# Mutating a minibinder against a C-type lectin domain-containing protein

The target is a C-type lectin domain-containing protein from Spirurina.

Target sequence: MLPSFSVCSADRCDEGWRYSPHSGKCYKFYPKDSSWALAEFKCFFNGGHHVSLHSVYDNQFARELAKGAKTIWLGNAQFGKSVDYVWTDHSPYNYESWPHGIRPPRISGRQCTKMNIVTGEWFQSCCKVPSPYICQKDARLGSQYDSHHQKLHNIVDNSNVPLS

Starting minibinder: MDESFEEFIKEFEESEDDTEKFIKLLAARIPAFGPGGKKSKLKKALRKLIKALENGSSEEEIMYAFQEVAEFVDDDDIYIIVEAIKKRFQ

Modelled complex:
């Protein structure tokens, strides 16, 4: 018997976190201003990272989740003398939303990235100028419904969906 | 830069429960850890942070310790410190 599920945060995500079917991850908006680094550490305490964005759909999801804010931190940054951006969740840098599609040049002291919520466009910022942010983390999928089977080293003898 | 950075961060995964080894690894890559008053305070703040993490201190106490660390590090280096801590305590 399948329970009558609406997809709520309690089933896929911790309370207060919102599930995205596009990424398969859970997200939480933090409206209180923080530096980029402290925000990443807060996300880490919750088992996650700053938000990473990999499609126009991810970008729009972040805008909607943070509706009411002017900006949010994003999880990509340059470090050292690199011109490359890296996500703190180490996911591929395969999408960007810079104005006019032009990745900005490296500017020392502006090596973190914010999004303008009104436009959805990204811009460089000093990592210490505070902003709201979004944390992301993995959703509870089959392993959550199979919590008594959380050690998936039990080699399932077929591809049937486990009863949980 | 990717390979060099990833190789450097991996060293923190192999760090033992030795706070001074952790700080030494950071100093090899971050020039701000050289001689000077700010570096003494930075090392002290790092020791407090690592101890708070190891002891399971309150979130507020840990975040306060990290804020002190961040105060002495510029944008170029704070990402590295955050990644190193995450790698060691993941």
């Amino acid at each position: 018997m399948l329970p009558s599920f609406s997809v709520c945060s309690a089933d896929r995500c911790d309370e207060g976190w919102r599930y995205s079917p596009h990424s398969g991850k859970c997200y939480k908006f933090y409206p209180k201003d923080s530096s980029w680094a402290l925000a990443e550490f807060k996300c880490f305490f919750n088992g996650g990272h700053h938000v990473s964005l990999h499609s126009v759909y991810d970008n729009q999801f972040a805008r909607e989740l943070a509706k009411g804010a002017k900006t949010i931190w994003l999880g990509n940054a340059q470090f050292g003398k690199s011109v490359d951006y890296v996500w703190t969740d180490h996911s591929p840098y395969n999408y960007e939303s810079w104005p006019h599609g032009i990745r900005p040049p490296r500017i020392s002291g502006r090596q973190c990235t914010k999004m303008n919520i009104v436009t959805g466009e990204w811009f460089q910022s000093c990592c210490k100028v505070p902003s709201p942010y979004i944390c992301q983390k993995d959703a509870r999928l089959g392993s959550q419904y199979d919590s008594h089977h959380q050690k998936l080293h039990n080699i399932v003898d077929n591809s049937n969906v486990p009863l949980s | 830069m990717d390979e060099s950075f990833e190789e450097f961060i991996k060293e923190f995964e192999e760090s033992e429960d030795d706070t001074e080894k952790f700080i030494k690894l950071l100093a090899a890559r971050i020039p701000a850890f050289g001689p000077g008053g700010k570096k003494s305070k930075l090392k002290k703040a790092l020791r407090k942070l690592i101890k708070a993490l190891e002891n399971g201190s309150s979130e507020e106490e840990i975040m306060y310790a990290f804020q002190e660390v961040a105060e002495f590090v510029d944008d170029d280096d704070i990402y590295i410190i955050v990644e190193a801590i995450k790698k060691r305590f993941q």

All structures and binding effects here are computed rather than measured, so they may be mistaken.

1. What does E83T, in the binder's fifth helix, do? Predicted affinity stays about level, and the starting design remains the baseline. Glu83 hydrogen-bonds to target His90 but lies near the like charge of target Glu40. Threonine makes no steady contact, so the lost bond and the relieved repulsion may offset each other.

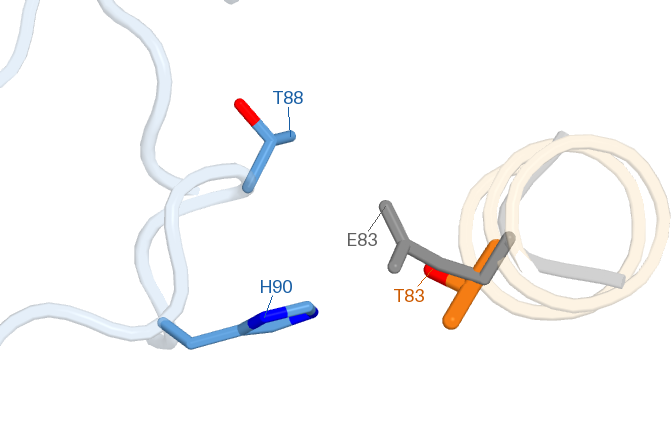
E83T near target Thr88 and His90, with the old side chain gray, the new one orange and target residues blue. Here and below, any dashes link polar atoms that lie close in one sampled model; only those that persist from model to model count as bonds in the text.

2. How does E59L fare in helix 4? It is predicted to destabilize the complex and is dropped. Glu59 rests against target Lys42 and Phe45, forming a salt bridge with the lysine, whereas leucine keeps only Phe45. Losing the charge may matter, though binder Lys86 also loses its hydrogen bond to target His49.

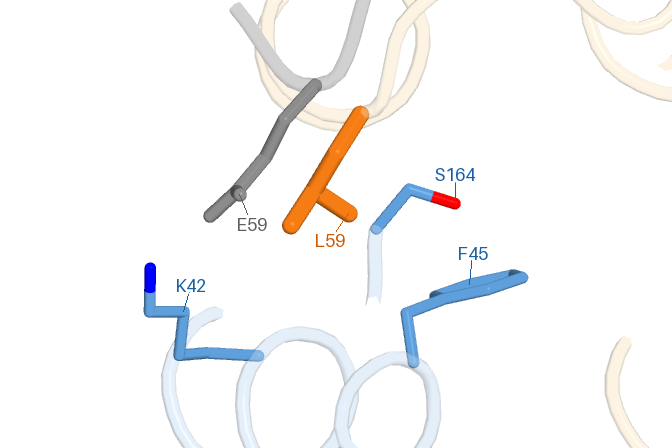
E59L with target Lys42 and Phe45.

3. What about M63L, a turn further along that helix? Binding is expected to change little, so the baseline stands. Met63 lies against a hydrophobic patch formed by target Leu38, Phe41 and Phe45. Leucine keeps both aromatic rings and exchanges Leu38 for Lys42, apparently an even trade.

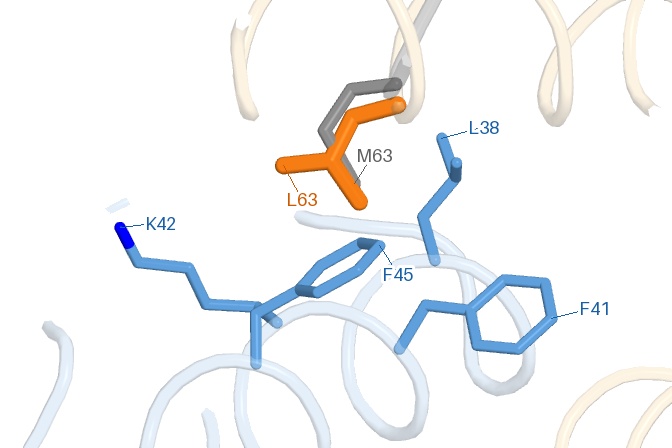
M63L with target Leu38, Phe41, Lys42 and Phe45.

4. How does the complex respond to F5R in helix 1? The mutation is computed to be roughly neutral and is not kept. Binder Phe5 touches target Phe79. Arginine preserves that contact, reaches target Val86 and hydrogen-bonds to His90. The cost of drawing a charged group out of water may cancel these gains.

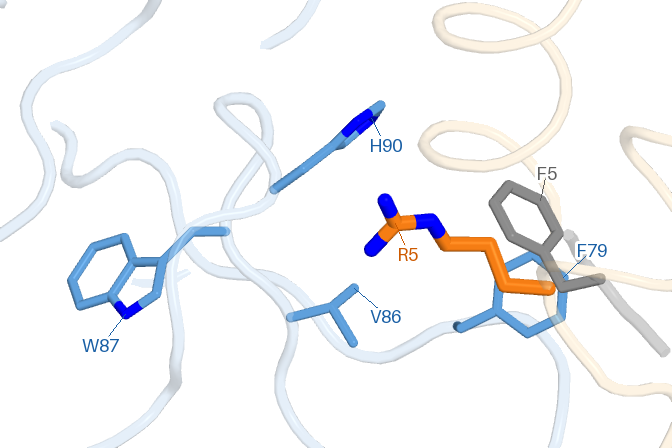
F5R with target Phe79, Val86, Trp87 and His90.

5. What follows from K86Y in helix 5? Predicted affinity falls, and lysine stays. Lys86 lies against target Phe44, forms a salt bridge with Glu40, and hydrogen-bonds to His49 and the backbone of Thr88. Tyrosine touches Phe44 and His49 but makes none of those polar bonds, suggesting that this site prefers a positively charged donor.

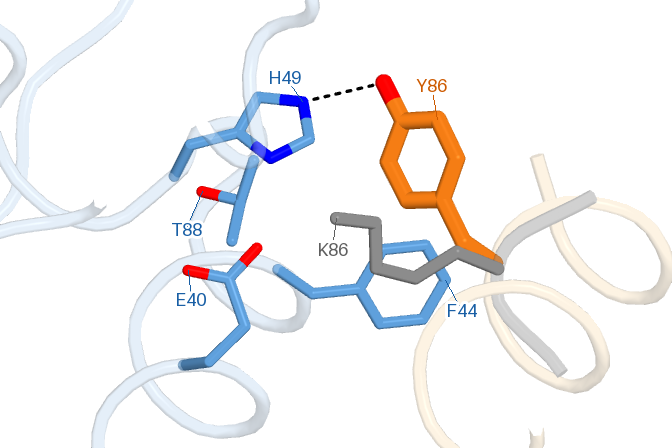
K86Y with target Glu40, Phe44, His49 and Thr88.

6. Does D76M, in the loop before helix 5, help or hurt? It is expected to reduce affinity and is set aside. Asp76 forms a salt bridge with target Arg106, while methionine settles against target Phe79 and Gln111 instead. Binder Val73 also loses its backbone hydrogen bond to target Lys128. The new packing seems not to repay these losses.

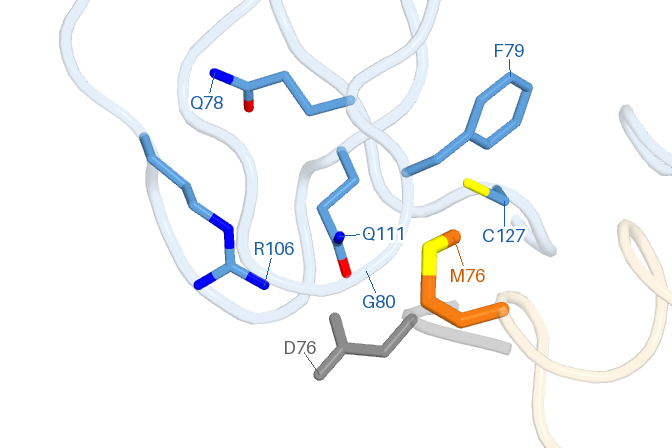
D76M with target residues including Phe79, Arg106 and Gln111.

7. Back in helix 4, what does M63V bring? This mutation is computed to be unfavorable, leaving the baseline unchanged. Valine touches target Leu38 and Lys42 but loses methionine's hold on Phe41 and Phe45. Since leucine retains both rings and is tolerated, the short, branched valine probably lacks the reach this position needs.

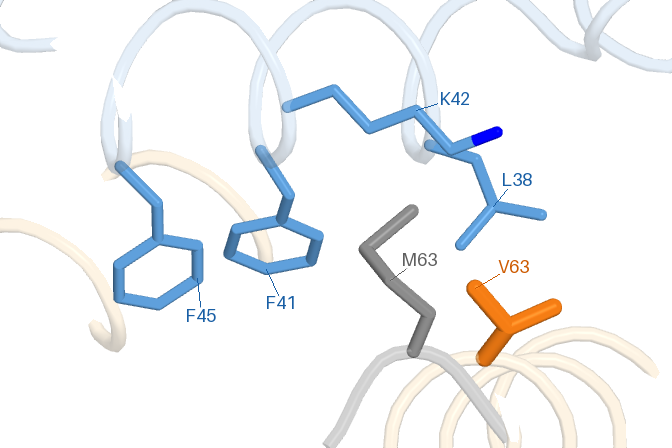
M63V beside target Leu38, Phe41, Lys42 and Phe45.

8. What happens when D75E lengthens an acidic loop residue? The change is predicted to diminish binding and is not adopted. Both residues touch target Gly109 and Cys127 and hydrogen-bond to the Cys127 backbone, and glutamate adds Cys126. Elsewhere, binder Tyr79 loses contact with target Thr88. These small differences do not clearly explain the result.

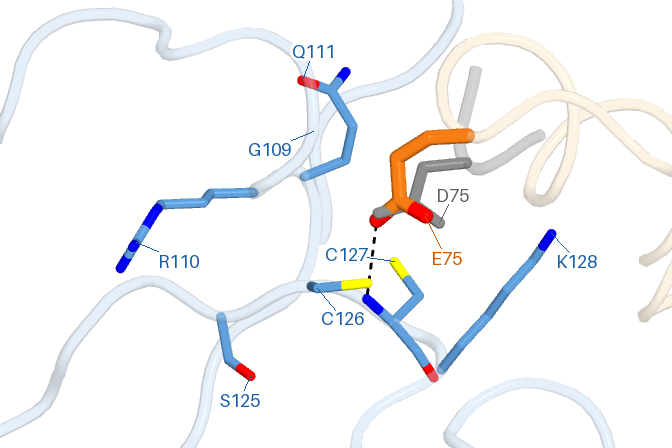
D75E with target residues including Gly109, Cys126 and Cys127.

9. How does D76L compare with the baseline? Predicted affinity drops, so aspartate remains. Leucine gives up the salt bridge to target Arg106 and nestles against Trp36, Phe79, Gln111 and Cys127. The binder shifts position, and its Val73 loses the bond to target Lys128. Together with round 6, this suggests that a hydrophobic residue here sacrifices useful polar interactions.

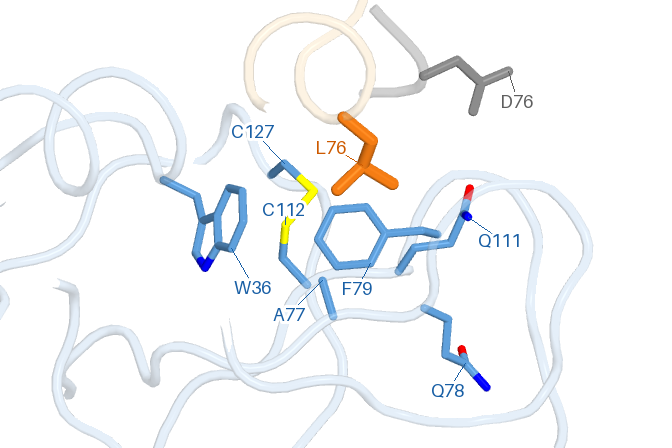
D76L near target Trp36, Phe79, Gln111 and Cys127, with the old binder overlaid on the new pose.

10. What is the effect of M63F in helix 4? It is predicted to stabilize the complex, and this design becomes the baseline. Phenylalanine retains target Leu38, Phe41 and Phe45 and adds Lys42. Its large ring plausibly suits the aromatic patch, spanning a surface that leucine and valine cover only in part. The gain comes even though binder Glu59 loses its salt bridge to Lys42, so that bridge appears dispensable here.

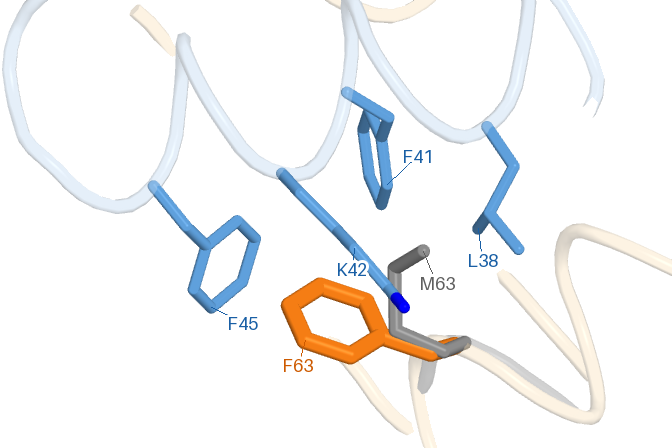
M63F among target Leu38, Phe41, Lys42 and Phe45.

11. With Phe63 in place, how does E83M fare in helix 5? Predicted affinity falls sharply, and the mutation is discarded. Methionine loses the hydrogen bond to target His90 and only grazes that residue and Thr88. Threonine also gives up the bond in round 1, with little effect, so that loss alone is an unlikely cause. Distant contacts slip too, including binder Phe5 with target Phe79, but the size of the drop remains unexplained.

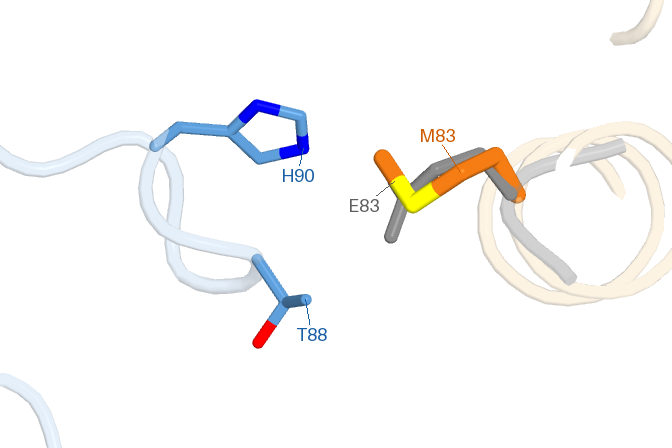
E83M with target Thr88 and His90.

12. What does Y79L do in the same helix? It is expected to reduce affinity, so tyrosine is retained. In the current baseline, binder Tyr79 touches target Trp36, Ala77, Phe79, Val86 and Thr88 and hydrogen-bonds to the Trp87 backbone. Leucine reaches only Trp36 and Phe79. This site probably rewards both the broad ring and its hydroxyl group.

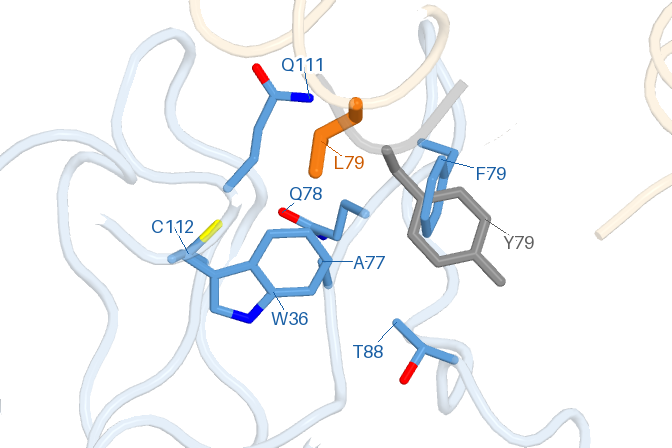
Y79L with target residues including Trp36, Ala77, Phe79 and Thr88.

13. Returning to the loop, what comes of D75Y? It is computed to be strongly unfavorable, and the baseline holds. Asp75 now hydrogen-bonds to the backbone of target Arg110, Gln111 and Cys127. Tyrosine loses those bonds and lies against target Trp36, Phe79, Cys112 and Cys127. The binder moves, breaking the backbone bonds from its Glu71 and Val73 to target Lys128. A bulky ring seems a poor substitute for a compact carboxylate.

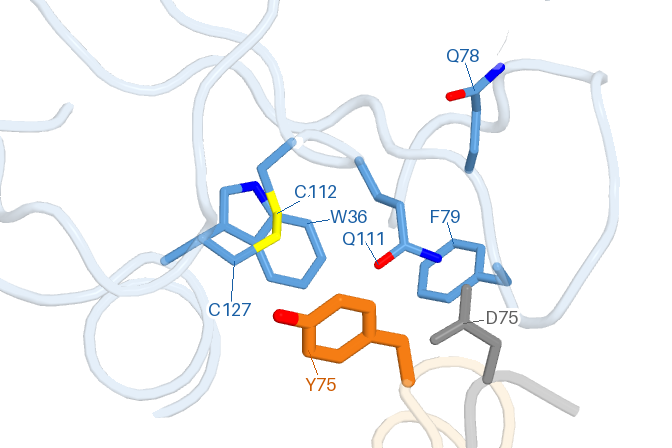
D75Y near target Trp36, Phe79, Cys112 and Cys127, with the old binder overlaid on the new pose.

14. What results from D2L, near the binder's amino terminus? Predicted affinity is essentially unchanged, and the mutation is not carried forward. Neither aspartate nor leucine makes lasting contact with the target, which may be why swapping a charge for a hydrophobic group matters so little.

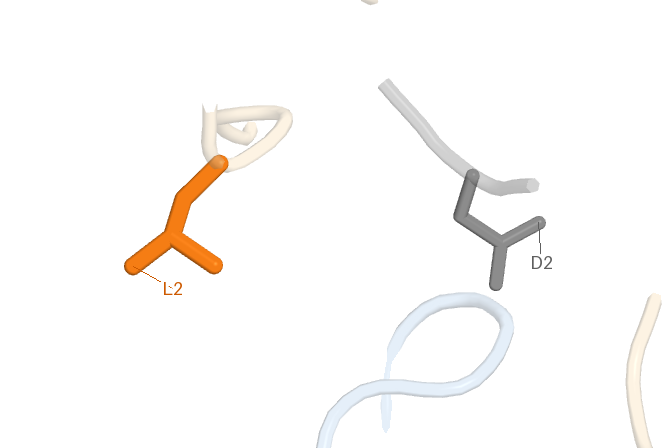
D2L with the old binder overlaid on the new pose and no target residue close enough to draw.

15. How does I81F play out in helix 5? It is predicted to boost binding and joins the baseline. Neither residue steadily touches the target. Elsewhere, binder Asp75 gains a salt bridge to target Lys128 and loses its bond to the Arg110 backbone, while binder Glu71 loses its backbone bond to Lys128. The ring may adjust the binder's own packing, but the contacts do not establish a cause.

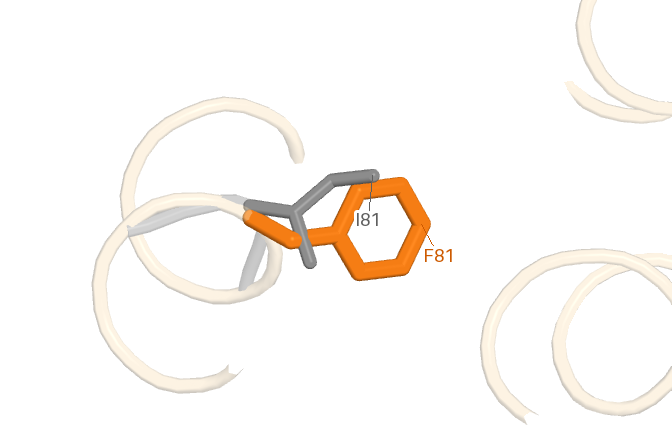
I81F, with no target residue close enough to draw.

The best design carries M63F and I81F. Its predicted affinity is far above that of the starting design, and its interface is modelled with confidence.

Final sequence: MDESFEEFIKEFEESEDDTEKFIKLLAARIPAFGPGGKKSKLKKALRKLIKALENGSSEEEIFYAFQEVAEFVDDDDIYIFVEAIKKRFQ

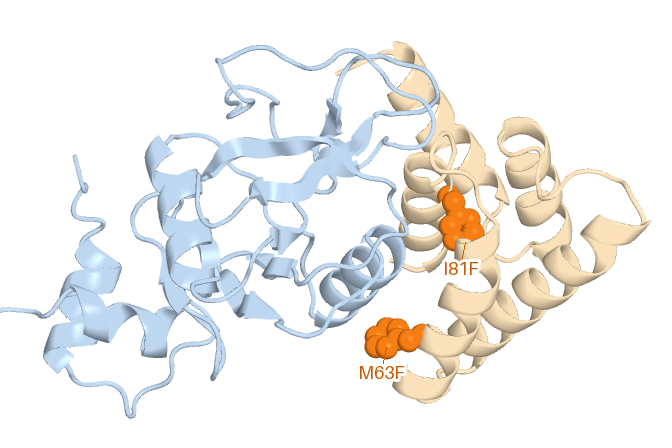
The final complex, with the target pale blue, the binder pale orange and the side chains that differ from the start as orange spheres.

The predictions favor a binder that covers the target's hydrophobic helix face at Ala37, Leu38, Phe41 and Phe45. Binder Leu53, Ile62, Phe63 and Phe66 share this work. Position 63 does best with a large aromatic ring, tolerates methionine or leucine, and suffers with valine. Binder position 79 favors tyrosine over leucine, pairing broad contact around target Trp36 and Phe79 with a hydrogen bond to the target's backbone. Phenylalanine is also favored at binder position 81, probably indirectly.

Around this packing, the predictions favor specific charged residues: a short aspartate at binder position 75 for the target backbone near Cys127, another at 76 for target Arg106 and Lys81, and lysine at 86 for target Glu40, His49 and Thr88. They argue against trading these for hydrophobic or aromatic side chains, even when new packing appears, and against lengthening Asp75. Leucine at binder position 59 and especially methionine at 83 are also disfavored.